# Mutations at the interface between a minibinder and restriction endonuclease subunit S

The binder covers an exposed strand of restriction endonuclease subunit S from *Glaesserella parasuis*, together with the neighbouring helices and loops, a surface of hydrophobic side chains bordered by polar and charged ones.

Target sequence: MEVINLEPPNYISTENLLSDYGGVTASNKLPTTEKVTAYKKNDILVSNIRPYLKKVWQADKNGGASNDIIIIRAKPSINISFLSFAIKNDDFIDYMMKGAKGVKMPRGDLNLISIFPVAVPTSPKEQQAIADCLSSLDNLINEQNERIGRLKTHKKGLMQQLFPNI

Starting binder: MDERRRRIAELFEELREEFSKEPGWTLIPPGSFLNEDIDEFTDEELEAIIDLLAEMLERRRRRRRR

The two are predicted to dock like this:
């Protein structure tokens, strides 16, 4: 896609993907290039740099990604939410790290990912139930992190009020 | 049909059989979940894939024998 058509919050580079499957942060920058790789809602974005950092995000919007981001677009026949959690998995990261050390591939790690043996429940209902369960846990984790953030902001404000400027 | 590609298919099928011993689980065949064309692999890439699949199969079989 042309960068002229890209709004900064929709540009994703490796710095916008949070470590340890932590999700995404909004970009305030655009790349200096004229073109980037397009991503769509539900695509799974994986950092190709230092896979051990575990930077994986299922997109909730459309946009553009740097060349350092692998874009996984699943067939409609697989539950995309389930696949996203299968990719947010240390077994997948370990597979990526072994392949990256031993092999240079045309179009890089997407070809390697295409052969990753993904284990799934045979029941589509079970796939969705597992995905729903894991999503509910992620939501609870996010809610706790937001609460912690608000407490930290409050503490910082009190320290600024209680301690004199020099 | 390339001997290396044949070996990859054989290794994946053995892995799928091992995973299917878990009630209600299976493995998705290679390339079947991506909505993208897959480029050709070089011979070196094919050898690395064979090595990775063989290691995964051996680990799976070792865990079952514990």

Binder residues 26 and 28 pair through their backbones with target Val120 and Val118, while the binder's third helix rests against target Tyr95, Lys98 and Pro117. Below, residues numbered up to 66 are the binder's, and higher numbers are the target's. All structures and outcomes are computational predictions of the interface, not measurements.

## Phe33Asp

Binder Phe33 reaches from a loop to target Leu83, Ile113 and Val118. Aspartate here is predicted to weaken binding, and no reliable complex emerges, probably because a charge suits this hydrophobic pocket poorly.

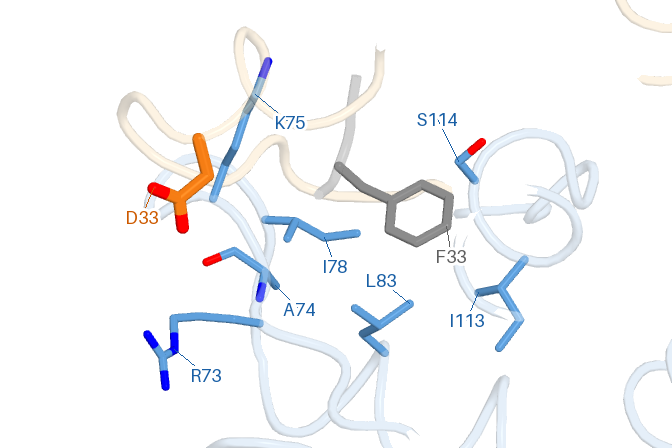
Phe33Asp overlaid on the earlier pose near target Leu83 and Ile113, with the old side chain gray, the new one orange and target residues blue. Throughout, dashed lines are the polar contacts of just the one model drawn; the text counts only contacts that most of the models share.

## Glu44Ala, Leu53Ala and Arg59Ile

In the third helix, Glu44 grazes target Val103, Leu53 rests on Pro117, and Arg59 lies near the similarly charged Lys98. Predicted binding is reduced, and the binder's placement becomes uncertain. Lost packing at position 53 may contribute, although no mutation is isolated.

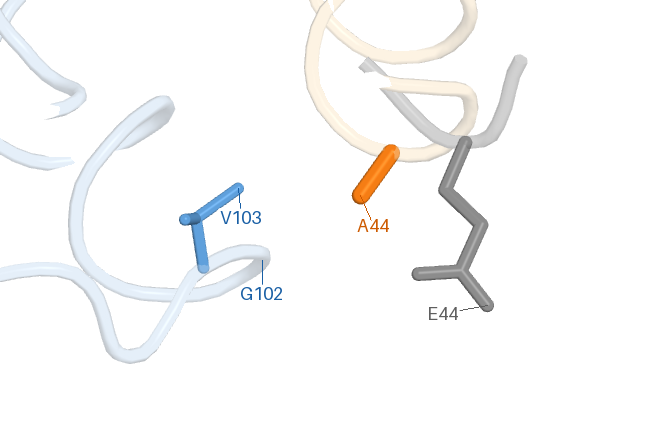
Glu44Ala beside target Gly102 and Val103.

## Ala48Thr

Ala48, in the same helix, only brushes target Val103. Threonine is predicted to strengthen binding greatly, making this mutant the best design so far. It hydrogen-bonds to the Gly102 backbone and contacts Val103 and Leu112, suggesting that a hydroxyl and a methyl together suit this partly polar site.

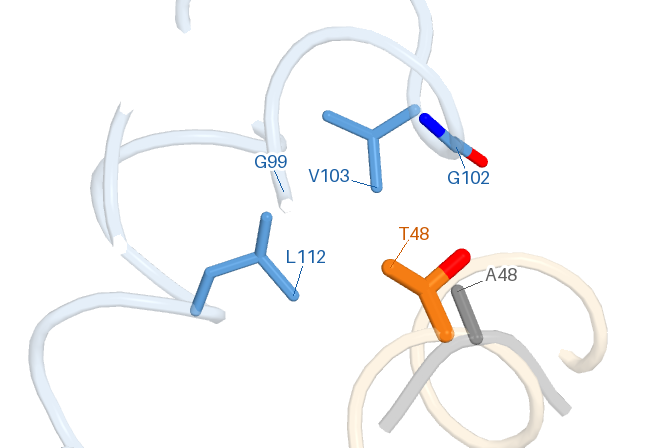
Ala48Thr among target Gly99, Gly102, Val103 and Leu112.

## Glu45Gln

One turn away, Glu45 touches target Gly108 and hydrogen-bonds to Asn111. With glutamine, predicted binding is essentially unchanged, and glutamate stays. The amide bonds to both Asn111 and Asp109, so the negative charge appears dispensable.

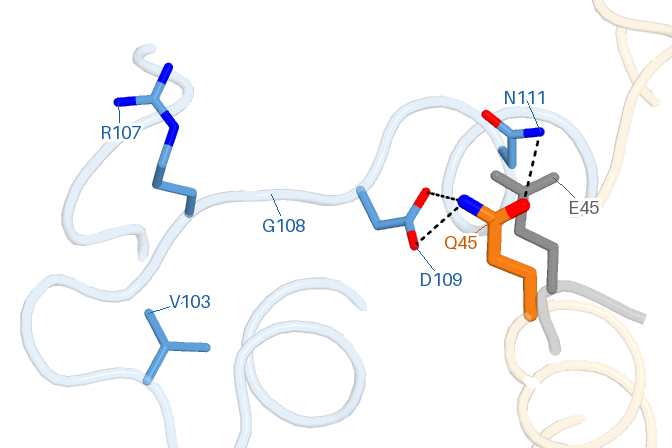
Glu45Gln near target Gly108, Asp109 and Asn111.

## Ser32Ile, Glu45Leu and Leu53Phe

Loop residue Ser32 shares a backbone hydrogen bond with target Lys75, Glu45 bonds to Asn111, and Leu53 contacts Pro117. This mutant is predicted to bind worse. The binder shifts, with Ile32 bonding to Arg73 and Phe53 also reaching Tyr95 and Ile115. Leu45 cannot keep the Asn111 bond, which may be part of the cost.

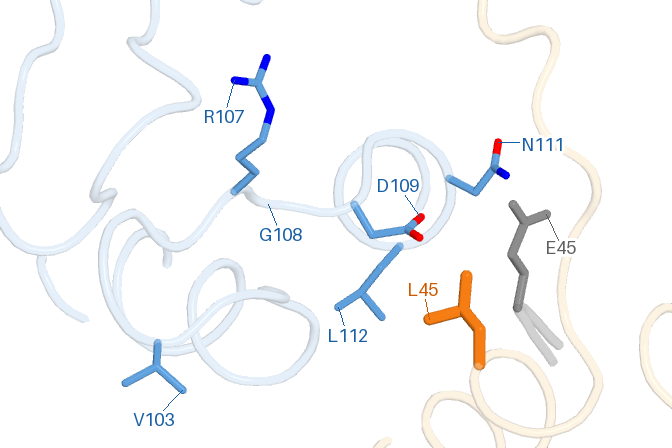
Glu45Leu near target Asp109 and Asn111.

## Glu40Lys

Glu40, in the second helix, has no lasting contact with the target. Reversing its charge is predicted to be very damaging and leaves the complex poorly defined. Direct contacts do not explain this.

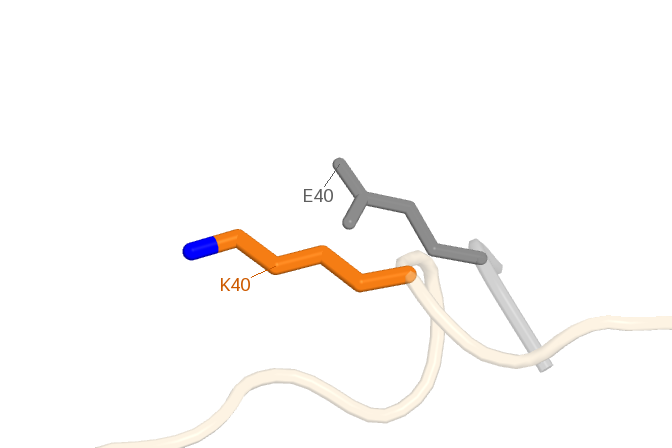
Glu40Lys, with no target residue close enough to draw.

## Ser32Asp

Ser32 meets target Lys75 through its backbone. Aspartate sharply reduces predicted binding, and no dependable arrangement is found. Despite the nearby lysine, a carboxylate may disturb the loop's conformation.

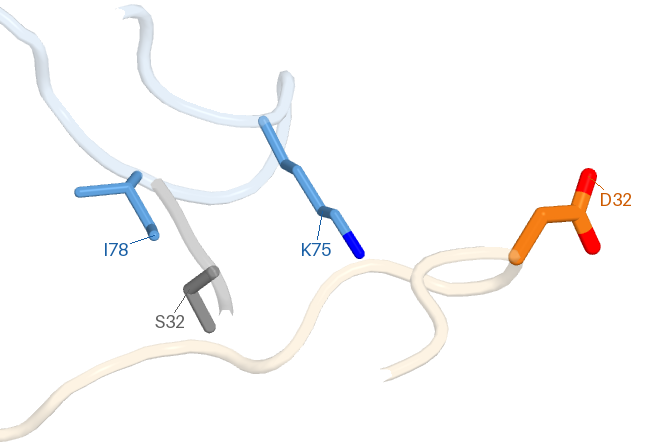
Ser32Asp overlaid on the earlier pose, beside target Lys75 and Ile78.

## Pro30Leu, Phe33Asp and Asp37Asn

Loop residue Pro30 skims target Ser114 and Ile115, Phe33 fills the pocket of Ile72, Leu83, Ile113 and Val118, and Asp37 in the second helix has no stable partner. Predicted binding is improved, and all three mutations are carried forward.

Leu30 takes over the pocket, reaches Ile87 and forms backbone hydrogen bonds with Ser114 and Phe116. Asp33 now lies near Lys75, and Asn37 touches Ile115. Phe33Asp, unfavorable alone, is probably accommodated because leucine supplies the missing hydrophobic anchor, along with a backbone NH that proline lacks. The individual contributions remain unresolved.

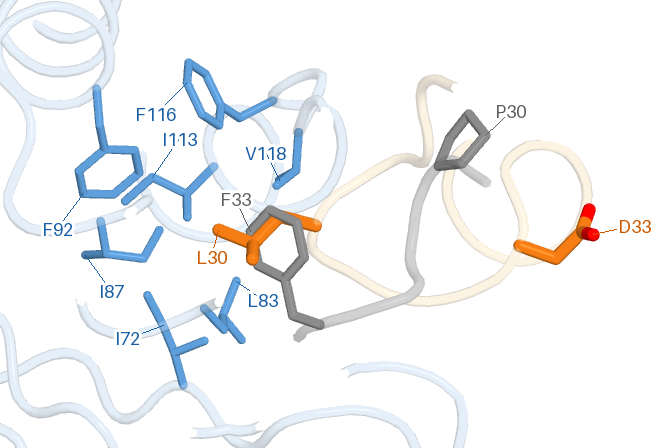
Pro30Leu and Phe33Asp near target Ile72, Leu83, Ile87 and Val118, with the earlier binder overlaid on the new pose.

## Leu15Arg, Leu27Asn and Leu53His

These leucines surround target Pro117: Leu15 grazes it from the first helix, Leu53 presses against it, and Leu27 on the strand also covers Ala119. Their replacement is predicted to weaken binding greatly. All three new residues touch Pro117, and His53 hydrogen-bonds to Tyr95, but Asn27 loses Ala119. Polar groups seem a poor match for this nonpolar cluster.

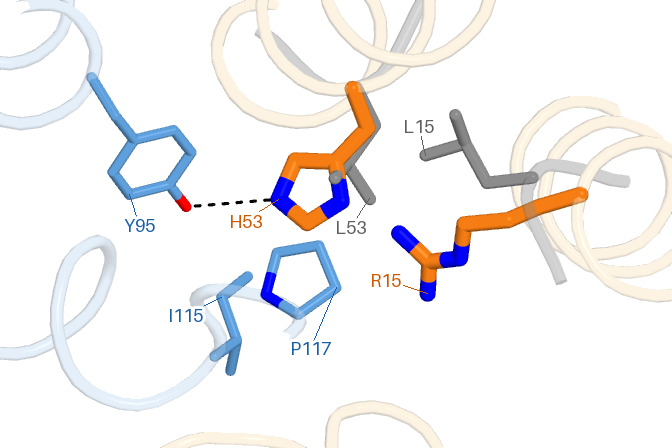
Leu53His and Leu15Arg around target Tyr95, Ile115 and Pro117.

## Glu45Arg

Glu45 now contacts target Val103 and Gly108 while bonding to Asn111. The arginine mutant is predicted to bind much worse. It gains a salt bridge to Asp109, but losing the Asn111 bond and approaching the positive Lys101 probably outweigh that gain.

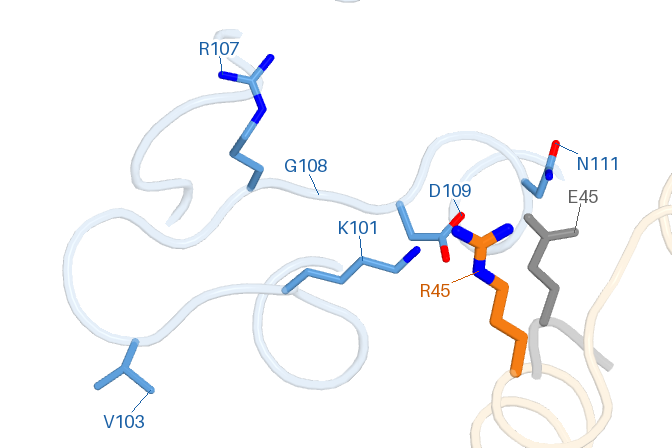
Glu45Arg near target Lys101, Asp109 and Asn111.

## Leu27Arg, Leu30Ile and Glu45Gln

Leu27 covers target Pro117 and Ala119, Leu30 occupies the pocket, and Glu45 bonds to Asn111. Predicted binding falls steeply, with no trustworthy placement of the binder. Since Glu45Gln is tolerated in an earlier design, the leucine replacements are the likelier causes.

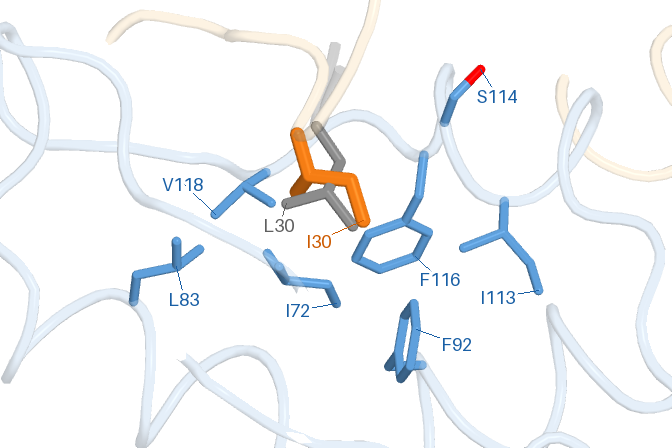
Leu30Ile among target Ile72, Leu83, Phe92 and Val118.

## Leu52Ile

Leu52, in the third helix, lies against target Tyr95 and Lys98. Its isomer is predicted to be damaging. Both contacts survive, but binder Glu45 loses Gly108 and Thr48 loses Gly99, so branching nearer the backbone may alter how the helix sits.

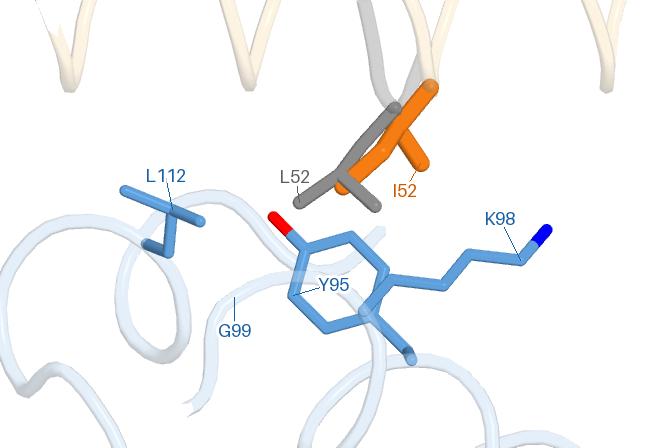
Leu52Ile beside target Tyr95, Lys98 and Gly99.

## Ile28Ala, Gly31Ser and Arg59Val

Strand residue Ile28 contacts target Ile78 and Val120, the Gly31 backbone bonds to Lys75 and Ser114, and Arg59 neighbours Lys98. Together these mutations greatly reduce predicted binding and leave the geometry uncertain. Alanine may remove needed packing, and serine may resist a loop shape available to glycine.

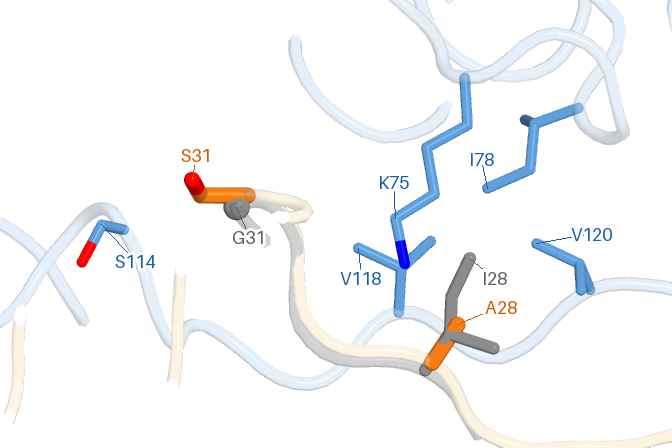
Ile28Ala and Gly31Ser near target Lys75, Ile78, Ser114 and Val120.

## Ile28Leu, Leu30Ile and Leu52Val

Ile28 rests on target Ile78 and Val120, Leu30 fills the pocket, and Leu52 meets Tyr95 and Lys98. These conservative mutations are predicted to be highly damaging. Positions 28 and 52 keep their partners, whereas Ile30 trades Ile72, Leu83 and Ile113 for Phe92 and Phe116 and loses the Ser114 bond. Shape therefore seems to matter beyond hydrophobicity, though no single mutation can be blamed.

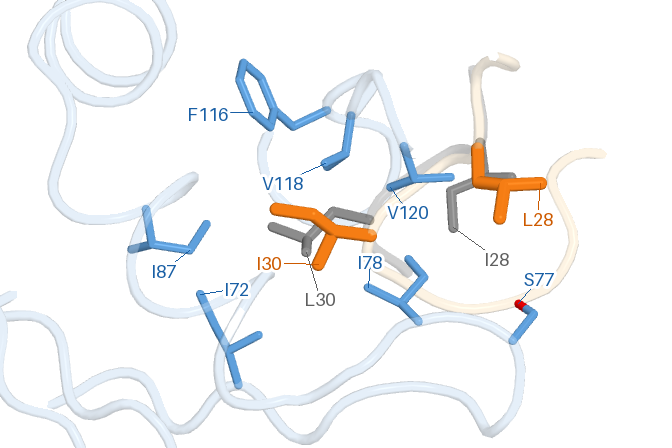
Leu30Ile and Ile28Leu among target Ile78, Ile87, Phe116 and Val120.

## Phe12Val, Glu40Trp and Met56Phe

Phe12 in the first helix touches target Pro117, Glu40 grazes Arg107, and Met56 in the third helix spans Tyr95 and Pro117. The mutant is predicted to bind worse. Phe56 keeps both partners and Trp40 reaches Asn111, but Val12 falls short of the target, a possible source of the loss.

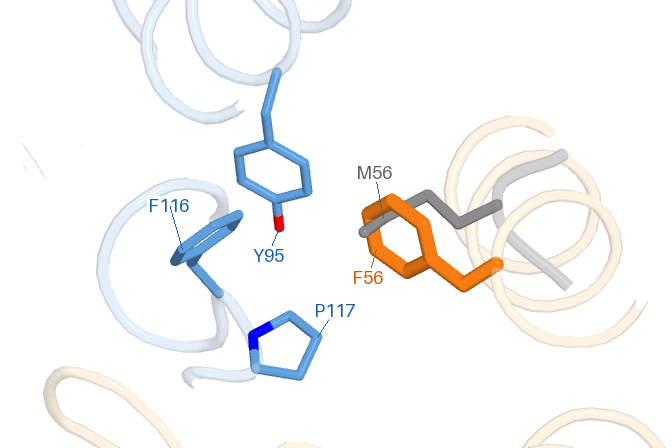
Met56Phe beside target Tyr95, Phe116 and Pro117.

## Glu40Lys in the Leu30 background

In the best design so far, Glu40 lies just within reach of target Arg107. Lysine again reduces predicted binding. It only brushes Asn111, and a less favorable electrostatic interaction with Arg107 is a tentative explanation.

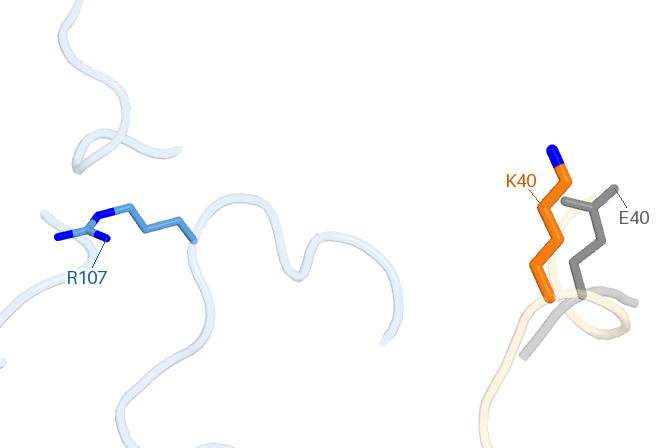
Glu40Lys near target Arg107.

## Ile49Ala

Ile49, in the third helix, contacts target Leu112 and Ile115. Alanine is predicted to be advantageous and is retained. It scarcely reaches either residue, but binder Phe41 now meets Leu112 and Leu15 meets Pro117. Although some other contacts disappear, removing bulk may let the surrounding side chains settle better.

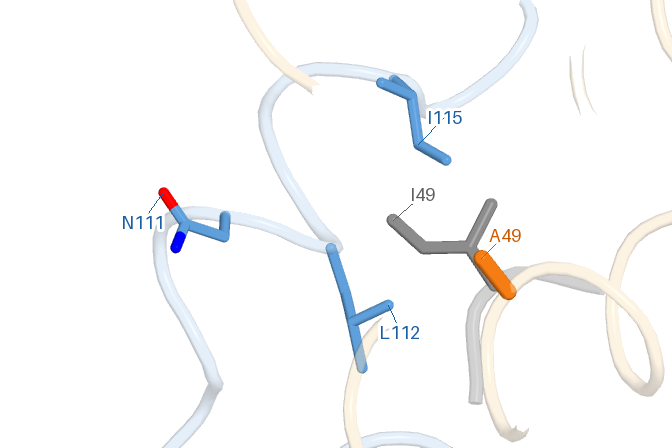
Ile49Ala near target Asn111, Leu112 and Ile115.

## Phe12Leu

Phe12 rests against target Pro117. Leucine is predicted to weaken binding. It only skims Ile115 and Pro117, and binder Leu15 also loses Pro117, suggesting that the larger ring helps hold this cluster together.

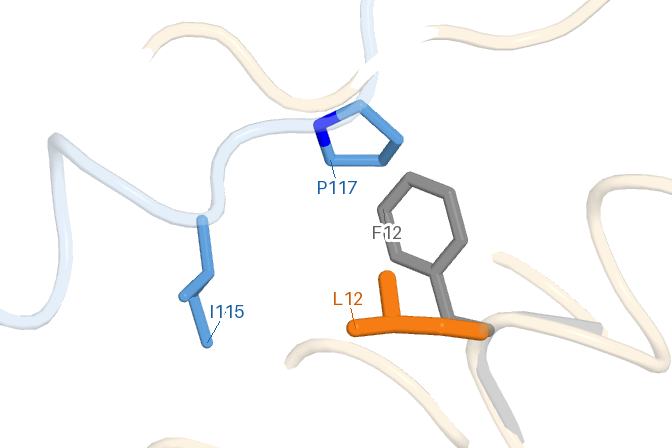
Phe12Leu beside target Ile115 and Pro117.

## The design with Pro30Leu, Phe33Asp, Asp37Asn, Ala48Thr and Ile49Ala

The best design overall carries these five mutations and is predicted to bind far better than the starting binder.

Final sequence: MDERRRRIAELFEELREEFSKEPGWTLIPLGSDLNENIDEFTDEELETAIDLLAEMLERRRRRRRR

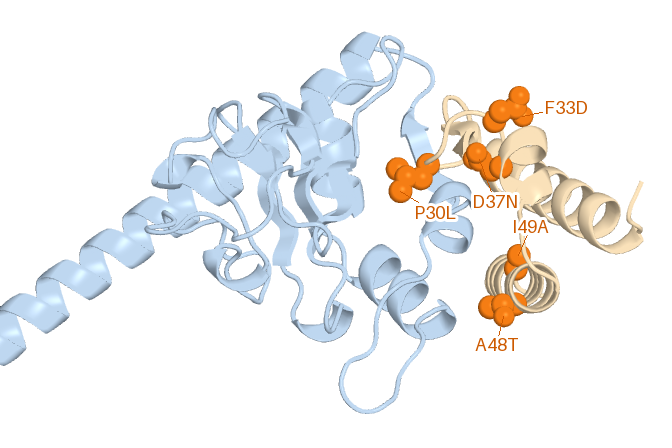
The whole final complex, with the target pale blue, the binder pale orange and the mutated side chains as orange spheres.

The predictions favor a binder that pairs with the target's exposed strand, supported by hydrophobic Trp25, Leu27 and Ile28, and that fills the pocket by target Ile72 and Val118, here with Leu30. Target Pro117 is best surrounded by nonpolar side chains such as Phe12, Leu15, Leu53 and Met56. Along the third helix, they favor glutamate or glutamine at 45 to hydrogen-bond with target Asn111, threonine at 48, a small residue at 49 and leucine at 52.

They disfavor lysine at 40, arginine at 45, aspartate at 32, and aspartate at 33 unless another residue fills the pocket. Isoleucine at 30 and polar residues around target Pro117 also look unfavorable, although that evidence comes only from combined mutations.